The target is a CMP/dCMP-type deaminase domain-containing protein.

Target sequence: MNEYSSLLIRSIELARREANQGQLPFSALLARKGNVLIEAGNTSVTDGDVTRHSVMNLVSRAHQQFSLDELKQCTLFTNSEPCAMCSGAIYWAGISRVVFGCSGKALQQIAGQAIDVSCRDIFKHCHPTIDVIGPIEEELALELIMEFWPHPS

Starting minibinder sequence: GLTLEEAIRELERIAKLNYMEMFKALGEFLKRLVKEGILTKEEVEEQWNIPRNNTLHAPEQLKDLAEFVKRKMEEQ

Predicted structure:
């Protein structure tokens, strides 16, 4: 079992709670040494703000609560690959590792909307680089996504 | 079978659901339209992708679907 799987699965469970409450099916959590420090959902619906992705909400709160030295030791977990906007926010926050569930390409095939660039493509232009693990638990992550947008086949 | 009034009322109901329930109900409704002979599978694919590709505005997009269904049923 991958050492990141339990917290990644927790992010999927959080995304499901968000979806059941009428939000979009996305989440992020920030952890250090296995301890969850922040959990966030996508609030674009309730905030009326397209930029309020789960990673954006997380990064905003993380910047207010933790120093750069602390954030360098953190891992961000999210049920779906960060989009280009969120990837930039992760870099500026100083977070050094990202773990994601389903890929952006798999998400796009189900949900439709995407900026067609991978987080790895963005991070390769970043200095220092950001360690990326994913997709992991992709079938489980995609299960929620397919449930949210169940194609009428 | 399905009447025009019933179809429009169903789409109005669907547009008021939370997003997860809305897409579930929309998917089932589109499948019914194929079963009733109102839409082809190709038309269902097109009409599914419109609100999916713009999820935050999906309730507004269902108005266009209602007009499309109206035209298709009036052609029968």
């Amino acid at each position: 079992m991958n050492e990141y799987s339990s917290l990644l699965i927790r992010s999927i469970e959080l995304a499901r709670r968000e979806a059941n409450q009428g939000q979009l099916p996305f989440s992020a959590l920030l952890a250090r040494k296995g301890n969850v420090l922040i959990e966030a959902g996508n609030t674009s619906v309730t905030d009326g703000d397209v930029t309020r992705h789960s990673v954006m909400n997380l990064v905003s709160r993380a910047h207010q609560q933790f120093s750069l030295d602390e954030l360098k030791q953190c891992t961000l977990f999210t049920n779906s690959e960060p989009c280009a906007m969120c990837s930039g926010a992760i870099y500026w926050a100083g977070i050094s590792r990202v773990v994601f569930g389903c890929s952006g390409k798999a998400l796009q095939q189900i949900a439709g909307q995407a900026i067609d660039v991978s987080c790895r493509d963005i991070f390769k232009h970043c200095h220092p680089t950001i360690d990326v693990i994913g997709p992991i638990e992709e079938e489980l992550a995609l299960e929620l996504i397919m449930e949210f947008w169940p194609h009428p086949s | 079978g399905l009447t025009l009034e019933e179809a429009i009322r169903e789409l109005e109901r669907i547009a008021k659901l939370n997003y997860m329930e809305m897409f579930k109900a929309l998917g089932e409704f589109l499948k019914r339209l194929v079963k009733e002979g109102i839409l082809t599978k190709e038309e269902v694919e097109e009409q599914w992708n419109i609100p999916r590709n713009n999820t935050l505005h999906a309730p507004e997009q269902l108005k266009d679907l209602a007009e499309f269904v109206k035209r298709k049923m009036e052609e029968q």

Every structure and binding outcome here is a prediction from a computed interface, not a measurement.

## Leu30 to tyrosine

True or false: L30Y strengthens binding to the target. False; predicted binding gets weaker. Leu30, on the binder's second helix, rests against the target's Pro152. Tyrosine brings a larger ring and a polar hydroxyl that may fit poorly there, but the candidate has no reliable modelled placement to confirm this. The starting design remains the parent sequence, the one we build on.

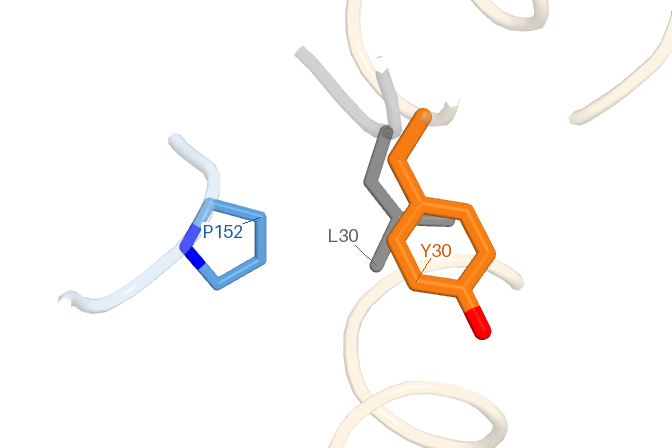
L30Y beside the target's Pro152, with the old side chain in gray, the new one in orange and the target in blue. In every panel, a dashed line is a polar contact in that particular model; the text goes by what most predictions agree on, which may be fewer bonds.

## Gly27 to serine

What do you predict G27S does to target engagement? Probably much stronger engagement. Gly27, on the binder's second helix, only grazes the target's Pro150 and Pro152. Serine packs against both and hydrogen-bonds to the Pro150 backbone, so it seems to fill a gap while satisfying a polar group. Elsewhere, binder Met20 gains contact with target Asn20, and binder Lys24 forms a salt bridge with target Glu147. This candidate becomes the parent sequence.

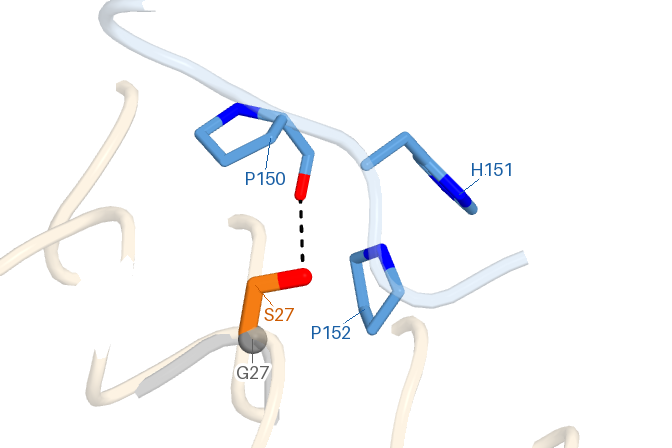
G27S with the target's Pro150, His151 and Pro152.

## Asn53 to aspartate

Does N53D undermine what the parent sequence already does well? No, it is predicted to keep pace. Asn53, on the binder's third helix, hydrogen-bonds to the backbone of target Gln113, whereas aspartate only brushes that loop. The binder also loses Lys24's salt bridge and Arg52's hydrogen bond to the backbone of target Ile110. The contacts do not explain why these losses cost so little. We keep Asn53.

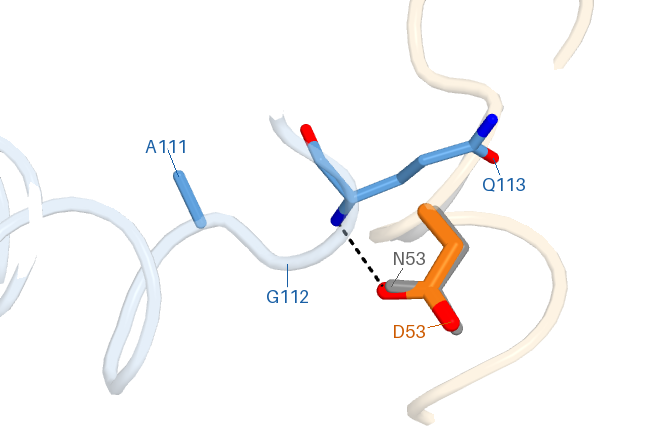
N53D beside the target's Ala111, Gly112 and Gln113.

## Phe23 and Arg52

Can you tell me whether F23M+R52D improves or worsens binding? It worsens predicted binding sharply. The binder's Phe23 lies against the target's Phe148 and Trp149, while its Arg52 touches target Ala111 and Trp149 and bonds to the Ile110 backbone. Methionine gives up an aromatic face, and aspartate shortens the side chain and reverses its charge. Either could be responsible, and no dependable complex emerges. Neither replacement is kept.

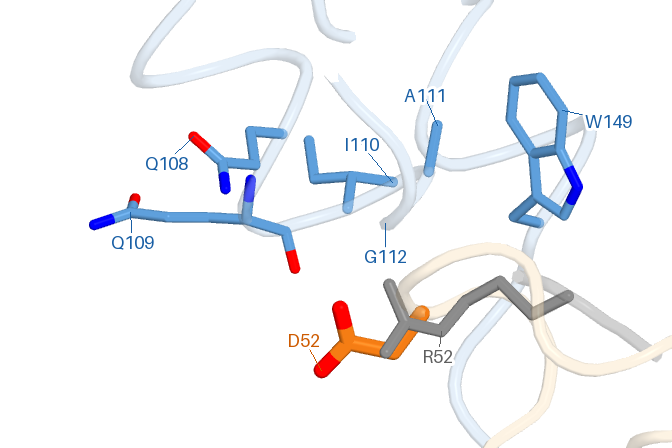
R52D, with the candidate laid onto the parent sequence's pose, near target residues including Ile110, Ala111 and Trp149.

## Met20 to glycine

Does M20G improve binding, or is it a liability? It is a predicted liability. Met20, early in the binder's second helix, nestles against the target's Ala19, Asn20 and Phe148. Glycine has no side chain to cover that surface and may also loosen the helix. Binder Lys24 gains contact with target Pro150 but loses its salt bridge, and binder Tyr19 and Leu56 part from target Phe148 and Val45, respectively. Met20 stays.

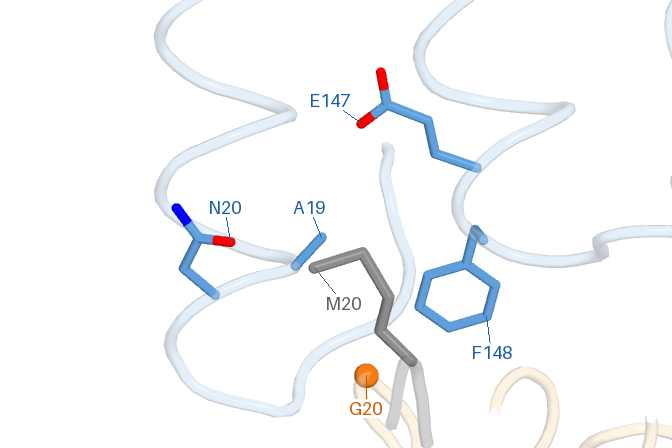
M20G with the target's Ala19, Asn20, Glu147 and Phe148.

## Tyr19 to proline

True or false: Y19P strengthens binding to the target. True, predicted binding improves. The binder's Tyr19 touches the target's Val45 and Phe148; proline keeps Phe148 and trades Val45 for Gly22. Proline often breaks helices, but this position begins the second helix, where its rigid ring is usually tolerated and may steady the backbone. Y19P joins G27S in the parent sequence.

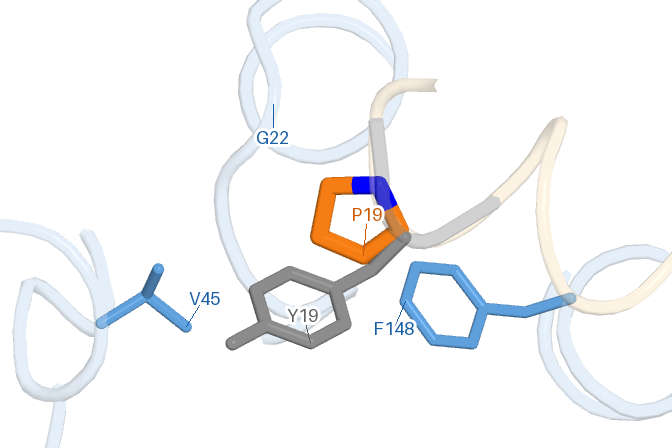
Y19P among the target's Gly22, Val45 and Phe148.

## Lys31 and Trp48

What consequence do you expect K31E+W48R to have for target engagement? Probably far weaker engagement. The binder's Lys31 touches target Pro152, and Trp48, on its third helix, spans the target loop from Trp149 to Pro152. Exchanging that broad ring for a flexible, charged chain is plausibly costly, but the charge reversal at position 31 comes with it, so we cannot assign blame. The candidate has no trustworthy placement and is dropped.

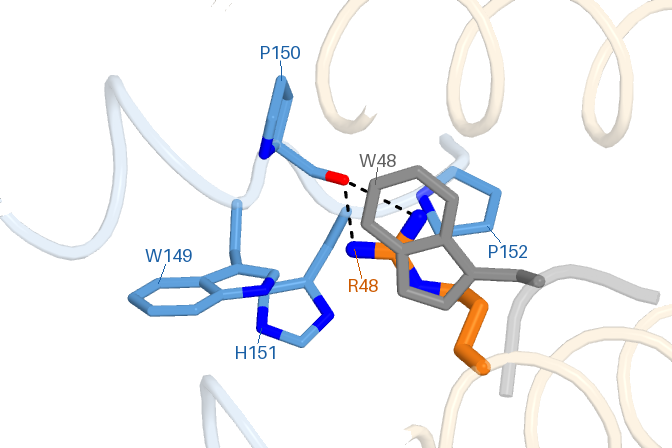
W48R with the target's Trp149, Pro150, His151 and Pro152.

## Met20 to phenylalanine

Does M20F undermine what the parent sequence does well? Yes, it undermines predicted binding. Phenylalanine keeps methionine's contacts with the target's Ala19, Asn20 and Phe148 and adds Glu147, while binder Arg52 gains packing against target Ile110. However, binder Lys24 loses its hold on Glu147, salt bridge included. The rigid ring may crowd out a charge pair that methionine accommodates, so we retain Met20.

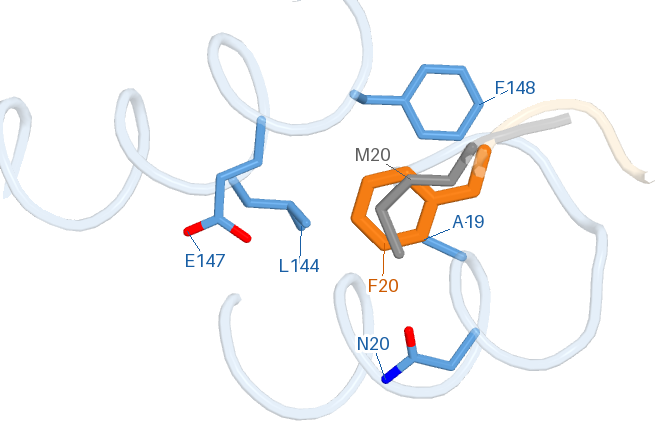
M20F with the target's Ala19, Asn20, Leu144, Glu147 and Phe148.

## Met20 and Arg52

Would you say M20L+R52Q improves or worsens binding? It greatly worsens computed binding. Leucine is hydrophobic like methionine, but its branching may fit differently against the target's Ala19, Asn20 and Phe148. Glutamine lacks the charge and reach that arginine brings to target Ile110, Ala111 and Trp149. With two replacements and an uncertain bound structure, these remain possibilities. The parent sequence stands.

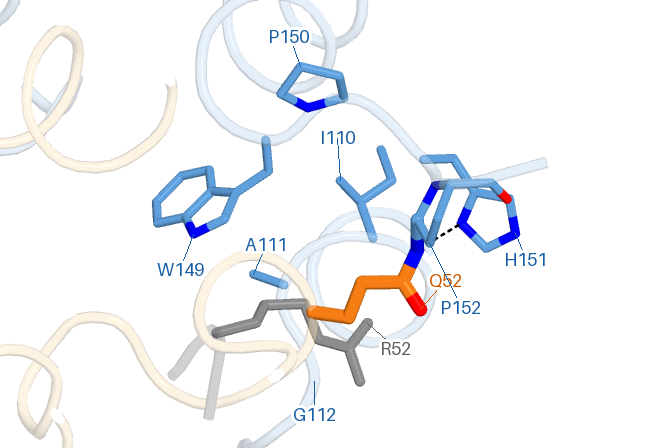
R52Q near target residues including Ile110, Ala111, Gly112 and Trp149.

## Val44 and Asn53

Does V44M+N53D improve binding, or is it a liability? It improves predicted binding. On the binder's third helix, Met44 touches target Pro152 as valine does, and Asp53 this time preserves the hydrogen bond to the target's Gln113 backbone. Binder Arg52 also gains contact with target Gly112. Since N53D alone looks neutral in an earlier parent sequence, a snugger fit by the longer methionine is plausible, though V44M is not tested alone. Both replacements are carried forward.

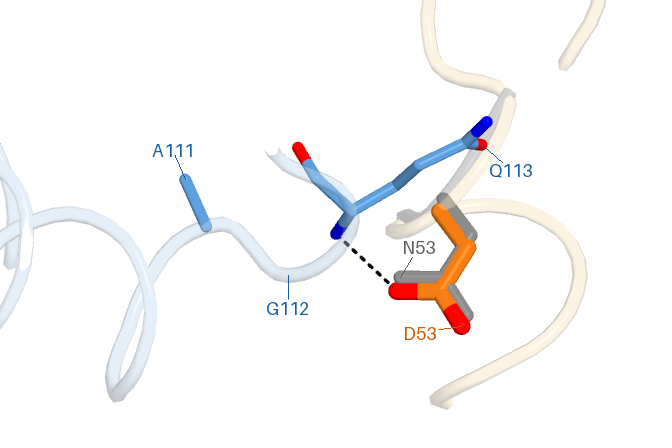
N53D with the target's Ala111, Gly112 and Gln113.

## Thr55 to phenylalanine

True or false: T55F strengthens binding. False; binding is expected to weaken. Thr55, in a binder loop, both touches and hydrogen-bonds to the target's Trp149. Phenylalanine has no hydroxyl and settles against target Leu24 instead. The new hydrophobic contact apparently fails to repay the loss at Trp149, so Thr55 stays.

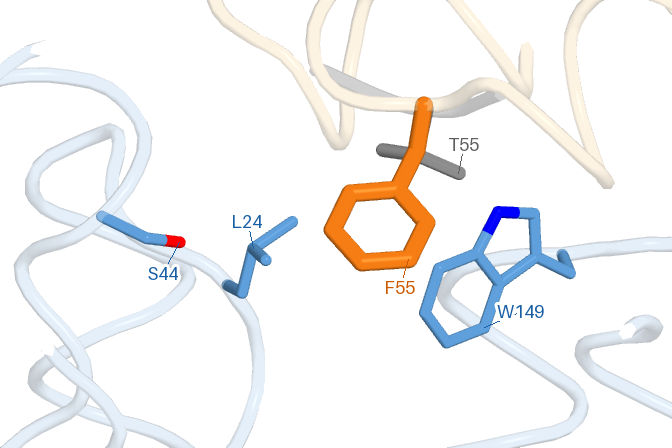
T55F among the target's Leu24, Ser44 and Trp149.

## Asn18 to serine

How do you predict N18S affects target engagement? Probably no change in engagement. Asn18, in the loop before the binder's second helix, leans on target Gly22, which the shorter serine scarcely reaches. This suggests that the contact contributes little. The parent sequence keeps Asn18.

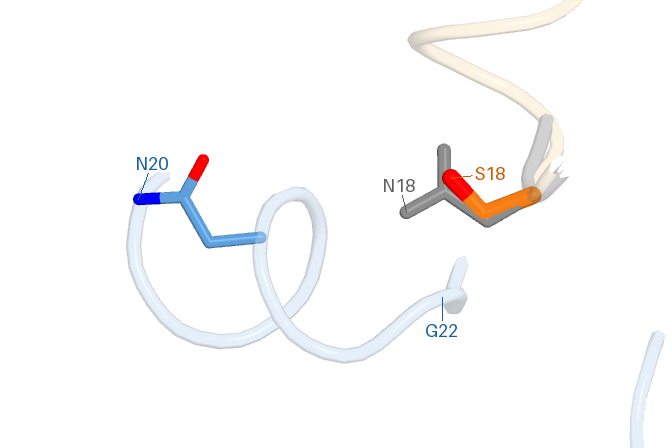
N18S beside the target's Asn20 and Gly22.

## Ser27 and Met44

Does S27Q+M44T undermine the parent sequence's hold on the target? Yes, and the predicted loss is large. Binder Gln27 keeps serine's contacts with target Pro150 and Pro152, adding packing and a backbone hydrogen bond at His151. Binder Thr44 still touches Pro152. The contacts alone do not explain the loss, although glutamine is bulkier than serine, and threonine offers less hydrophobic surface than methionine. We discard the pair.

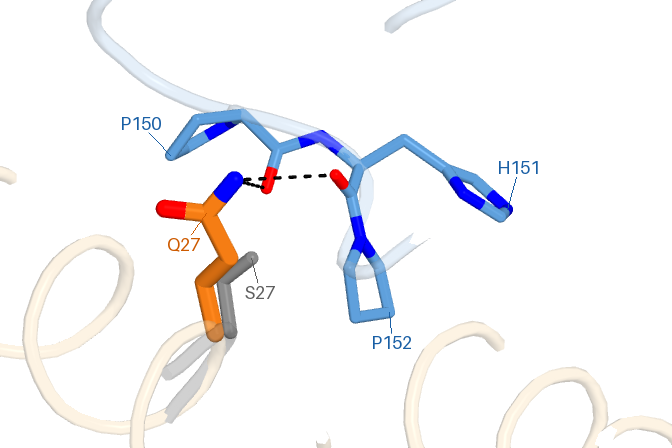
S27Q with the target's Pro150, His151 and Pro152.

## Leu30 and Arg52

Can you tell whether L30V+R52F improves or worsens binding? It worsens modelled binding severely. Valine shortens the binder side chain that reaches target Pro152. Phenylalanine puts a rigid, neutral ring where arginine now lies along target Ala111, Gly112 and Trp149. No convincing complex is found, and the candidate is set aside. Once again a large loss accompanies a replacement of Arg52, and once again a second replacement clouds the cause.

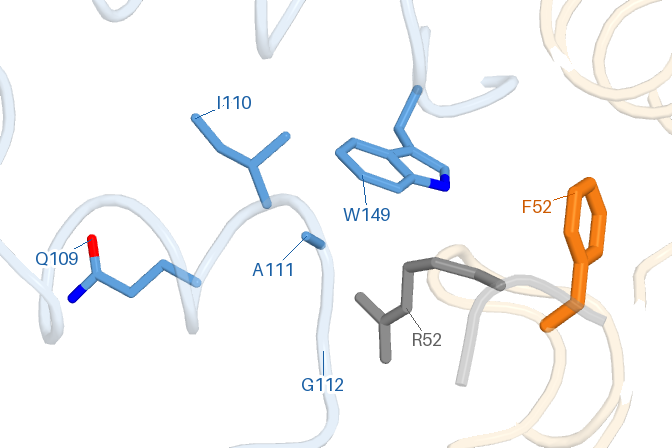
R52F, with the candidate laid onto the parent sequence's pose, near the target's Gln109 to Gly112 and Trp149.

## Ser27 to valine

Is S27V an improvement or a liability? By prediction, a liability. Valine still meets the target's Pro150 and Pro152, but its side chain cannot hydrogen-bond to the Pro150 backbone. Binder Leu30 loses target Pro152, and binder Asp53 loses its bond to target Gln113. Binder Glu45 gains a bond to target Ser153 but stops packing against His151. Hydrophobic bulk seems a poor substitute for the small hydroxyl, and Ser27 stays.

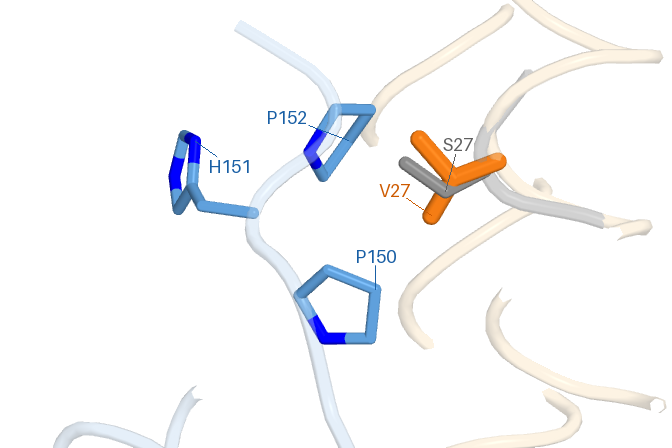
S27V beside the target's Pro150, His151 and Pro152.

## Ser27 to glutamine

True or false: S27Q alone strengthens binding. False; computed binding gets weaker. Glutamine bonds to the backbone of target His151 as well as Pro150, yet binder Leu30 loses contact with target Pro152, just as with valine. A larger residue may push this loop away despite the added bond. The loss is smaller than for S27Q+M44T, suggesting that M44T does harm of its own in that pair. We keep serine.

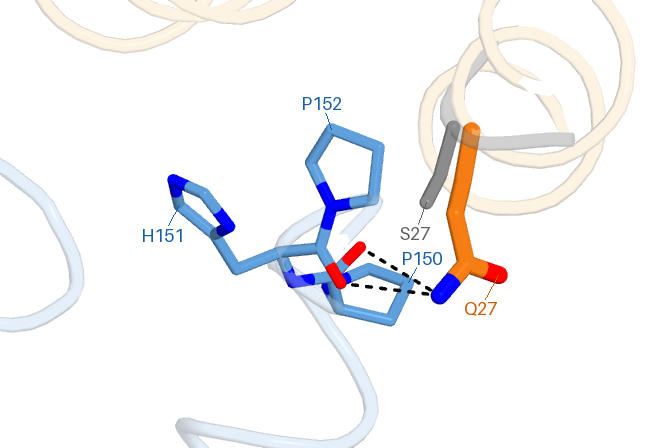
S27Q next to the target's Pro150, His151 and Pro152.

## Asn18 to glutamine

What should N18Q do to target engagement? Probably nothing appreciable. Glutamine preserves asparagine's amide chemistry and its contact with target Gly22. Binder Asp53 loses its bond to the target's Gln113 backbone without evident cost, which suggests that this bond is dispensable. The parent sequence is unchanged.

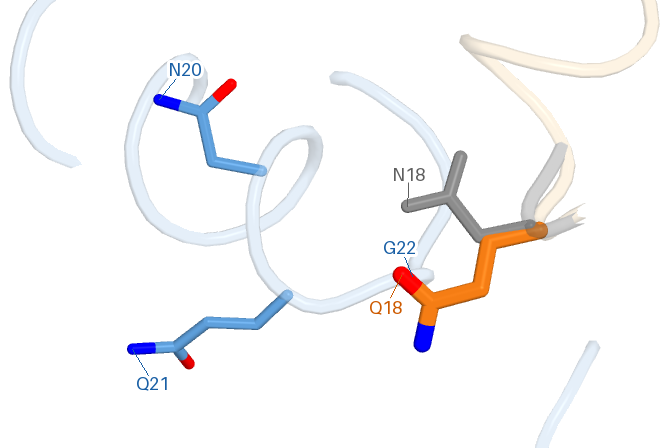
N18Q with the target's Asn20, Gln21 and Gly22.

## What does this target want from a binder?

The best design overall carries Y19P+G27S+V44M+N53D and is predicted to bind far better than the start.

Its sequence: GLTLEEAIRELERIAKLNPMEMFKALSEFLKRLVKEGILTKEEMEEQWNIPRDNTLHAPEQLKDLAEFVKRKMEEQ

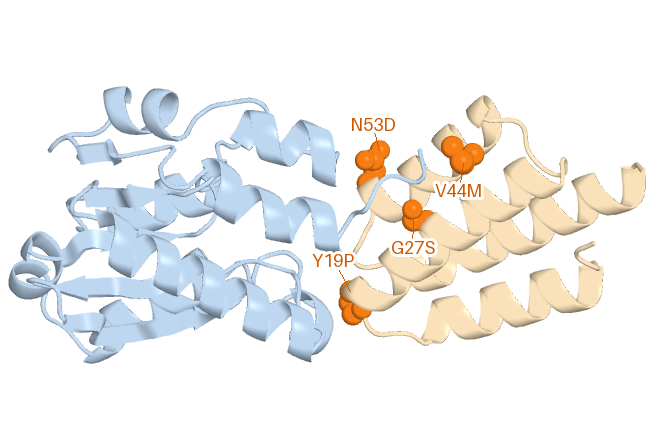
The whole final complex, with the target in pale blue, the binder in pale orange and the side chains that differ from the start as orange spheres.

The predictions favor a binder that closely fits the target's stretch from Glu147 to Pro152. The clearest preference is at binder position 27, where a small hydrogen-bond donor reaches the target backbone: serine outperforms glycine, valine and glutamine. Nearby, binder Leu30 and Met44 supply hydrophobic packing against target Pro152. Around target Phe148, the favored binder has proline at position 19 and flexible methionine at 20, with Lys24 free to pair with target Glu147.

Target Trp149 is met by the binder's aromatic Phe23 and Trp48, its long, positive Arg52 and its small, hydrogen-bonding Thr55. All appear worth keeping, although the evidence for the first three comes only from paired replacements. Binder positions 18 and 53 tolerate the polar alternatives tried.

The predictions disfavor aromatic rings at binder positions 20, 30 and 55, glycine at 20, and side chains larger than serine at 27. An added contact seems a poor bargain when it displaces a useful one next door.